# Mutating a minibinder against a bacterial thioredoxin-like protein

The target is a bacterial protein with a thioredoxin-like fold. Its site combines a helix bearing hydrophobic side chains with loops that offer backbone hydrogen bonds and an arginine. Every structure and binding outcome described here is computed rather than measured.

Target sequence: MKNIKILGTGCRNCQTTLSLVEEVARAQGVEIELEKVDQIQDIMQYRIMATPGVVIDGEVVHSGGVPDRKTVEGWFAAAQ

Starting binder, 77 residues: GELIIFFITFENKKGIVTLAIVFERDDDTGRWRPYIYVYRERPDDNEIEIEYNVEADDLSLDGLRAALREFERLARQ

Backbone model:
Amino acid sequence: MKNIKILGTGCRNCQTTLSLVEEVARAQGVEIELEKVDQIQDIMQYRIMATPGVVIDGEVVHSGGVPDRKTVEGWFAAAQ
Amino acid sequence: GELIIFFITFENKKGIVTLAIVFERDDDTGRWRPYIYVYRERPDDNEIEIEYNVEADDLSLDGLRAALREFERLARQ
């Protein structure tokens, strides 16, 4: 099971990123625990320069724009 | 809305001091609103302690100068 945080204040790109992560995790059979981080003060602690941000098991793997599907697939491939 | 964040950091004996400039997109107008935060991170748990902030409606040259003075003051401790 992977812990995944989506960093963002509720923008459309943040919602799209969240949906994509859920879809890819389901398609690859990876169990995830998903959390939204939506307060600016909390987001700043991750040191990202743009939302949406994606944090997997404490590591920032993405910031800025919606990641493409192949990128998200790569995040889960190492766990298999 | 969407955020874009710039960080300027300095580390001293009391920890890390950061000046952050945050641009938040106003989804209704498409404009970007600036915010400035000056904060210290605690060395034990990385929780931030906001020492100064200026929101978009109050942002001025005097407010920017005050933020920079606070950043410098904390960095020199």

The binder's first strand pairs with a target loop, L3 and I5 making backbone hydrogen bonds to target T51 and M49, respectively. Binder F7, Y37 and Y39 gather around target M44, while binder L3, V22 and Y37 cover target I40. Each step mutates the working design, the best so far, and is compared with it.

## Step 1: E24D and Y37V

Together, E24D and Y37V are predicted to be tolerated. The smaller valine, on the third strand, gives up the tyrosine's contacts with target I40 and M44, while D24 on the second strand only grazes target T9. New contacts, including binder I5 against target M44, may compensate. Neither mutation is kept.

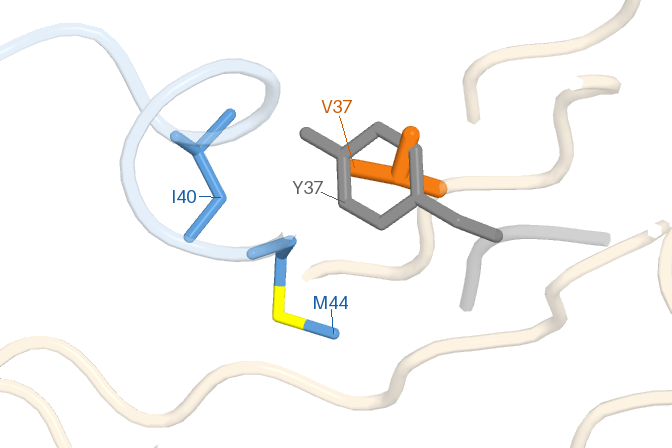
Y37V is shown near target I40 and M44, with the old side chain gray, the new one orange and target residues blue. In every panel, a dashed line is a polar contact in that particular model; the discussion ignores those that don't recur across predictions.

## Step 2: G1F and E2L

The predictions rate G1F with E2L as severely damaging, and both are dropped. At the tip of the first strand, the G1 backbone originally hydrogen-bonds to target T9, and E2 brushes target C11, N13 and T51. The variant cannot be placed reliably, suggesting that this largely polar patch may not suit two bulky hydrophobic residues.

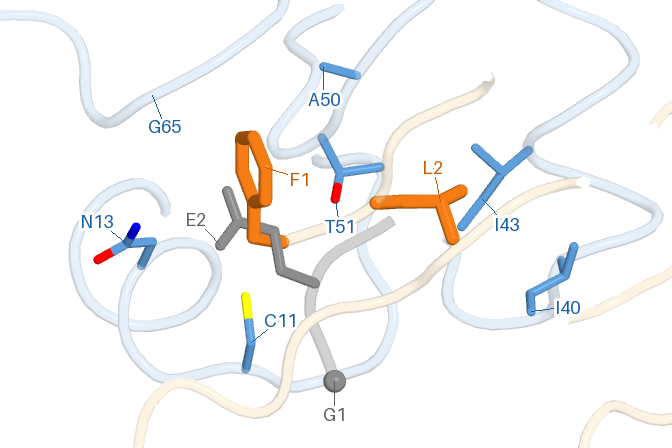
G1F and E2L are shown with target residues including C11, N13 and T51.

## Step 3: L3N and F7I

L3N with F7I is predicted to be severely damaging and is discarded. In the working design, L3 rests against target T9, I40 and T51, and F7 against target M44 and R47. No dependable complex emerges, possibly because a polar amide and a lost ring weaken packing at two points along the strand.

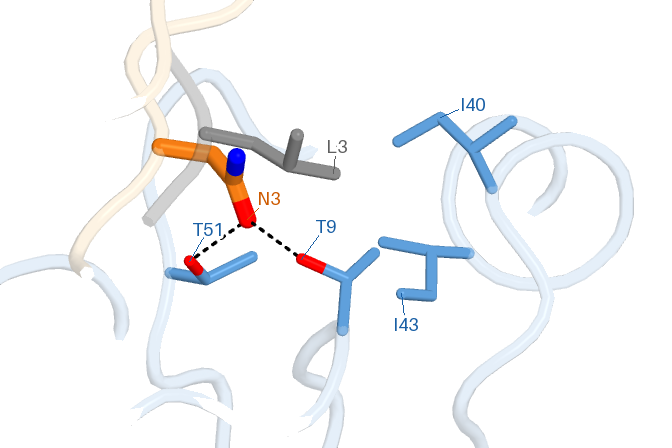
L3N is shown with target T9, I40, I43 and T51.

## Step 4: L3T, I5V and F7W

Combining L3T, I5V and F7W is predicted to be highly damaging, so the working design stands. The mutations shorten the side chains meeting target I40 and M49 and enlarge the ring beside target M44. The variant's position is uncertain, and no single mutation can be blamed.

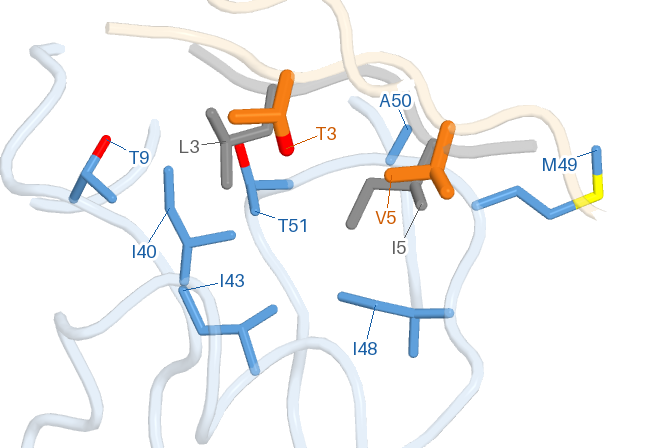
L3T and I5V are overlaid on the earlier design's pose, near target I40, M49 and T51.

## Step 5: E2I and F7L

For E2I with F7L, the predicted effect is severely damaging, and neither is retained. Isoleucine removes a charge near target N13, while leucine replaces the flat ring lying against target M44 and R47. Either loss could matter, as no trustworthy arrangement is found.

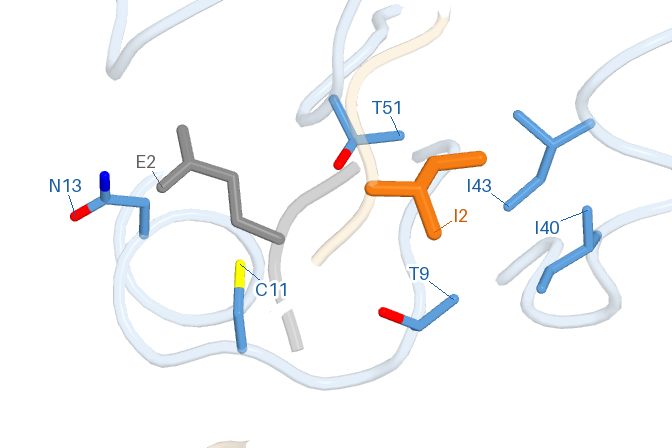
E2I is shown with target residues including C11, N13 and T51.

## Step 6: T9N, N46Q and I48M

The binder is predicted to tolerate T9N, N46Q and I48M, with no clear change. On the first strand, N9 gains a hydrogen bond to target R47 as binder T18 loses one. In the binder loop, M48 trades target Q41 for M44, and Q46 remains peripheral. These exchanges may roughly cancel, and none is kept.

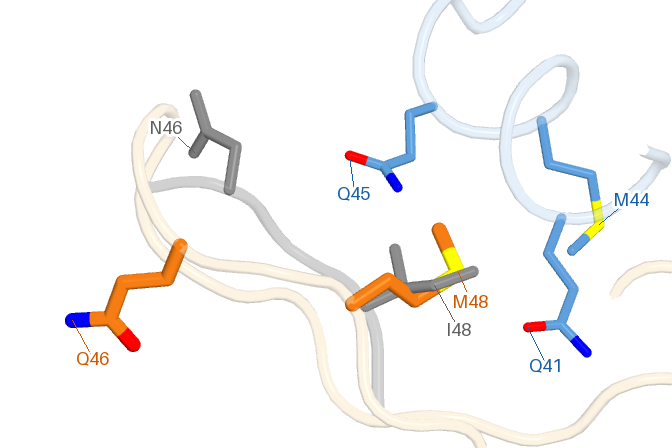
I48M and N46Q are shown with target Q41, M44 and Q45.

## Step 7: L3Q and F7P

L3Q and F7P are predicted to be damaging together and are set aside. Glutamine brings a polar group to the position facing target I40. Proline removes the ring beside target M44 and, lacking a backbone NH, may disturb the strand. Without a reliable model of the complex, both explanations are tentative.

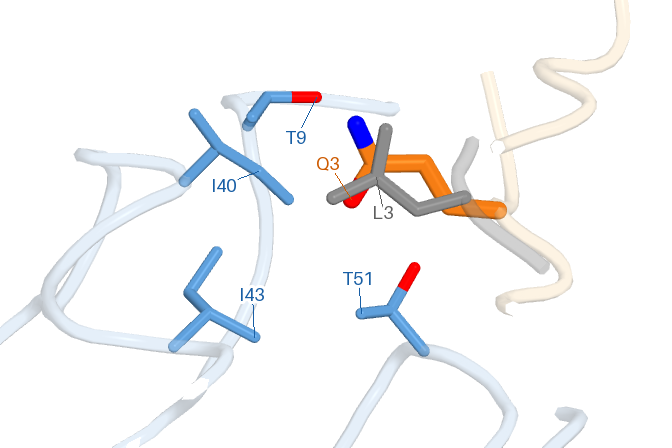
L3Q is shown with target T9, I40, I43 and T51.

## Step 8: E24I and N46P

E24I with N46P is predicted to be neutral and is not carried forward. Isoleucine loses the glutamate's faint contacts with target T9 and I40, and proline skims target Q45 as asparagine did. Both positions appear peripheral here, although binder L3 also loses contact with target I40.

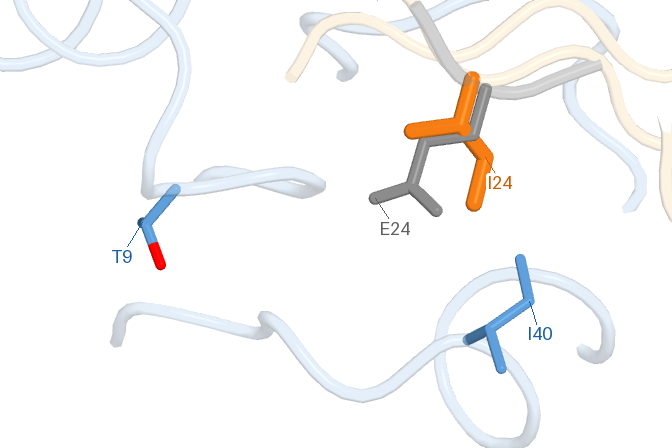
E24I is shown with target T9 and I40.

## Step 9: I4L and E41A

In the predictions, I4L and E41A are tolerated, leaving the working design in place. Binder L4 touches target M49 and A50 as lightly as isoleucine did. On the third strand, alanine abolishes the salt bridge to target R47, which suggests that this charge pair is dispensable.

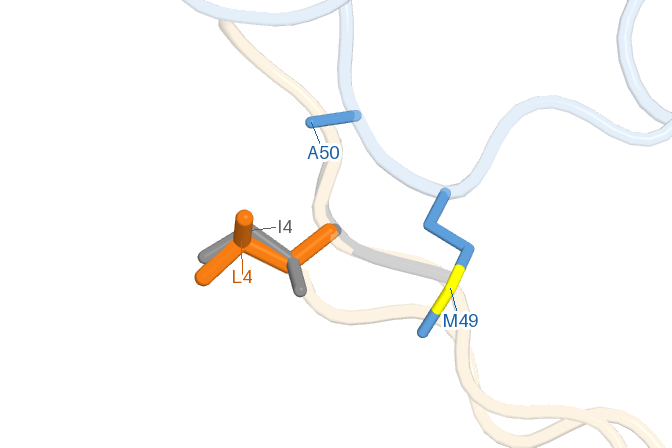
I4L is shown with target M49 and A50.

## Step 10: F6A and Y39D

A strongly damaging effect is predicted for F6A with Y39D, and both are discarded. Binder F6 originally lies against target M49, and Y39 against target M44. The variant has no well-defined placement, plausibly because both methionines lose an aromatic partner and one is offered a charge instead.

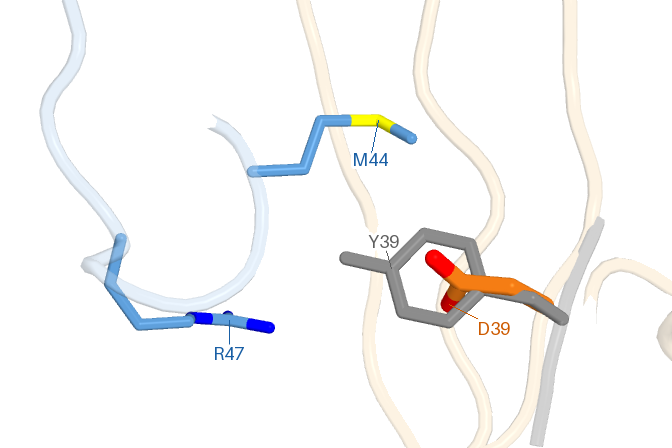
Y39D is overlaid on the earlier design's pose, beside target M44 and R47.

## Step 11: I4Y and Y37Q

The pair I4Y and Y37Q is predicted to be severely damaging and is dropped. The variant's contacts cannot be trusted. Because valine is tolerated at binder position 37 in step 1, ring loss alone seems an insufficient cause. A polar amide facing target I40 and M44, or a bulky tyrosine near target M49 and A50, may be responsible.

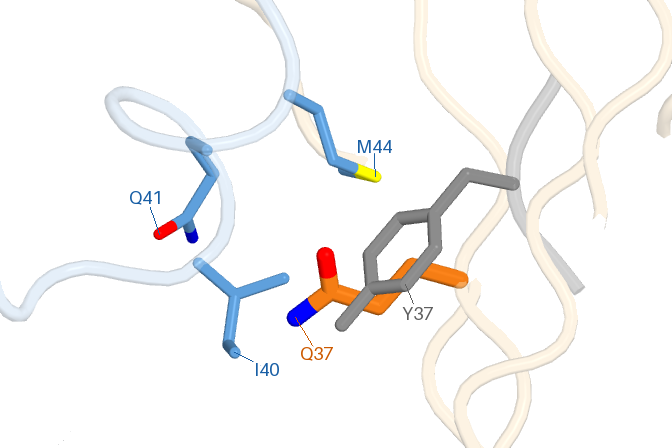
Y37Q is shown with target I40, Q41 and M44.

## Step 12: F7Y and Y37F

F7Y with Y37F is predicted to be advantageous, and both enter the working design. Binder Y7 retains the contacts with target M44 and R47, and now also meets target I48 and hydrogen-bonds to its backbone. Binder F37 covers target I40 and M44 without a hydroxyl, while binder T18 loses its bond to target R47. The new hydrogen bond may explain the gain, but the two mutations are not tested separately.

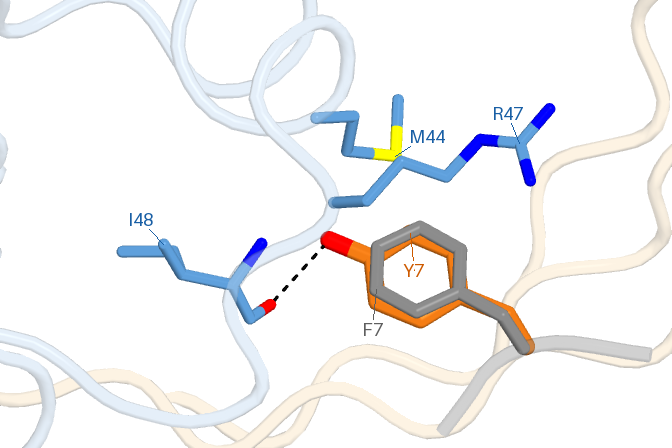
F7Y is shown with target M44, R47 and I48.

## Step 13: I16L, E41Q and N46S

Taken together, I16L, E41Q and N46S are predicted to be advantageous, and all are kept. Target R47 loses its salt bridge and a faint contact with binder position 16 on the second strand, but gains a hydrogen bond from binder T9. Binder S46 still only grazes target Q45. These contacts do not clearly explain the improvement.

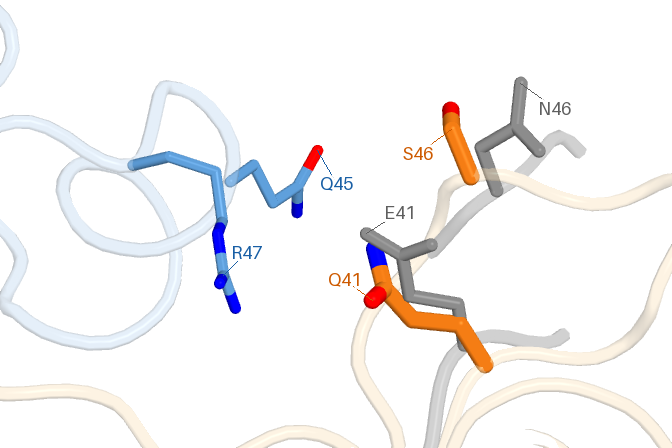
N46S and E41Q are shown with target Q45 and R47.

## Step 14: Y7L and S46H

Y7L with S46H is predicted to be highly damaging, and neither is adopted. Leucine still meets target R47 but loses target M44 and I48, including the backbone hydrogen bond. Binder H46 remains marginal, so loss of the tyrosine is the likelier cause. Added packing by binder L3 and I5 does not make up the difference.

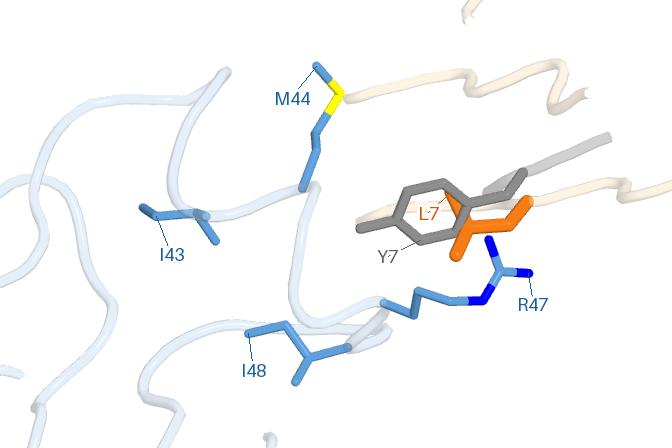
Y7L is shown with target I43, M44, R47 and I48.

## Step 15: Y35M and D44G

The predictions find Y35M with D44G advantageous, so both join the working design. On the third strand, M35 reaches target I40, where tyrosine made no lasting contact. Binder L3 also regains target I40, and the backbone of binder I48 hydrogen-bonds to target Q41. Flexible methionine may complete the hydrophobic cluster, though G44, which like the aspartate makes no stable target contact, could help by reshaping its loop.

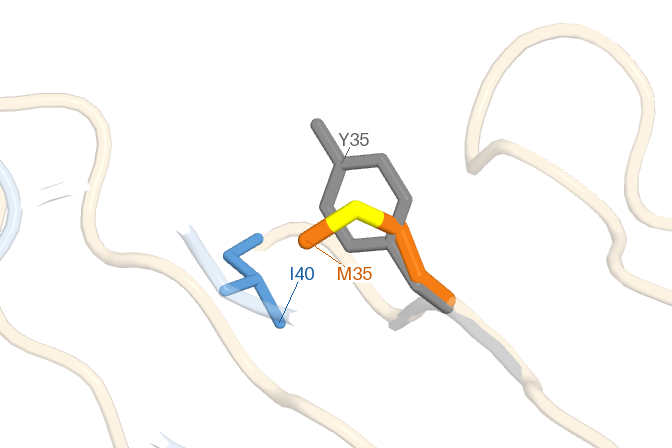
Y35M is shown with target I40.

## Step 16: I4R, I8L and Y52D

I4R, I8L and Y52D are predicted to be damaging as a set and are not kept. Binder position 4 still just brushes target M49 and A50, and positions 8 and 52 stay off the interface. The contacts offer no explanation, although two new charges on the strands might unsettle the binder's fold.

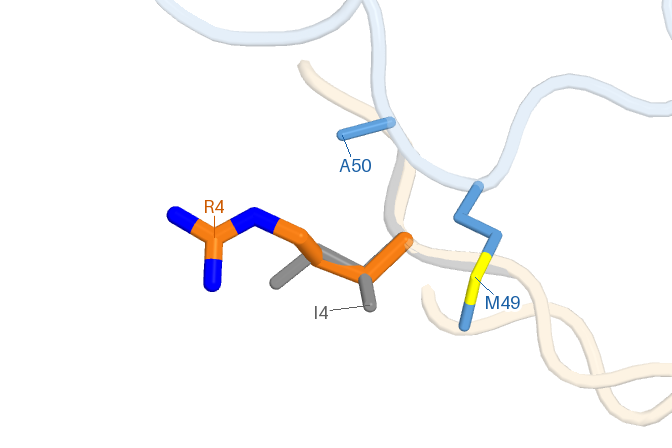
I4R is shown with target M49 and A50.

## Step 17: L3V and I50F

Pairing L3V with I50F is predicted to be damaging, and the working design stands. Valine preserves the hydrogen bonds to target T51 but no longer reaches target I40. On the fourth strand, F50 adds contact with target M44, while binder I48 loses its hold on target Q41. Either the shorter side chain or crowding by the new ring could be at fault.

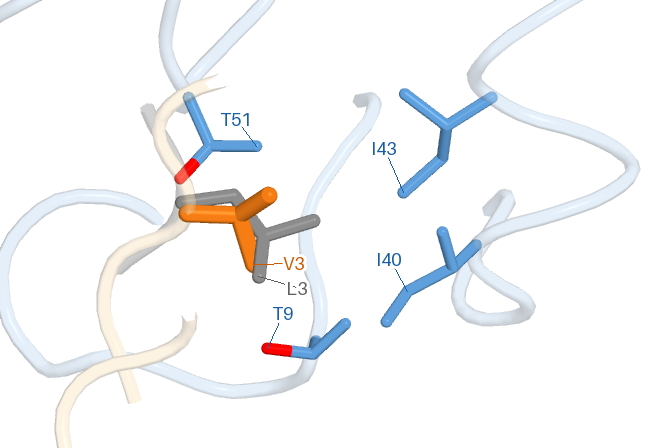
L3V is shown with target T9, I40, I43 and T51.

## The resulting design

The best design comes from step 15 and carries F7Y, I16L, Y35M, Y37F, E41Q, D44G and N46S. Together these are predicted to be strongly advantageous relative to the start.

Final sequence: GELIIFYITFENKKGLVTLAIVFERDDDTGRWRPMIFVYRQRPGDSEIEIEYNVEADDLSLDGLRAALREFERLARQ

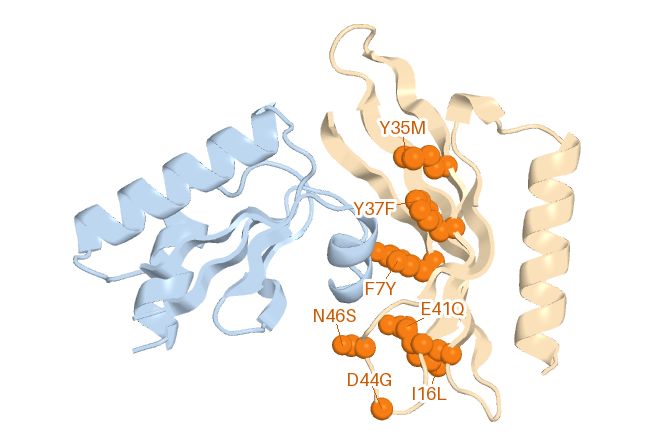
The whole final complex is shown with the target pale blue, the binder pale orange and side chains that differ from the start as orange spheres.

## What this target wants from a binder

The predictions favor a strand whose backbone pairs with target T51 and M49 through binder positions 3 and 5. Position 3 appears to need leucine's hydrophobic reach toward target I40. At position 7 they favor tyrosine, which lies against target M44 and R47 and hydrogen-bonds to the backbone of target I48.

Around this strand, the favored surface is hydrophobic or aromatic: binder V22, M35 and F37 over target I40, binder F37 and Y39 over target M44, and binder F6 over target M49. Binder I48 and I50 extend the interface to target Q41. Target R47 does not appear to need a salt bridge.

The predictions disfavor polar or shorter residues at binder position 3, nonaromatic residues or tryptophan at 7, hydrophobic replacements for G1 and E2, and glutamine at 37 or aspartate at 39. Each of these preferences is inferred from mutations made in combination.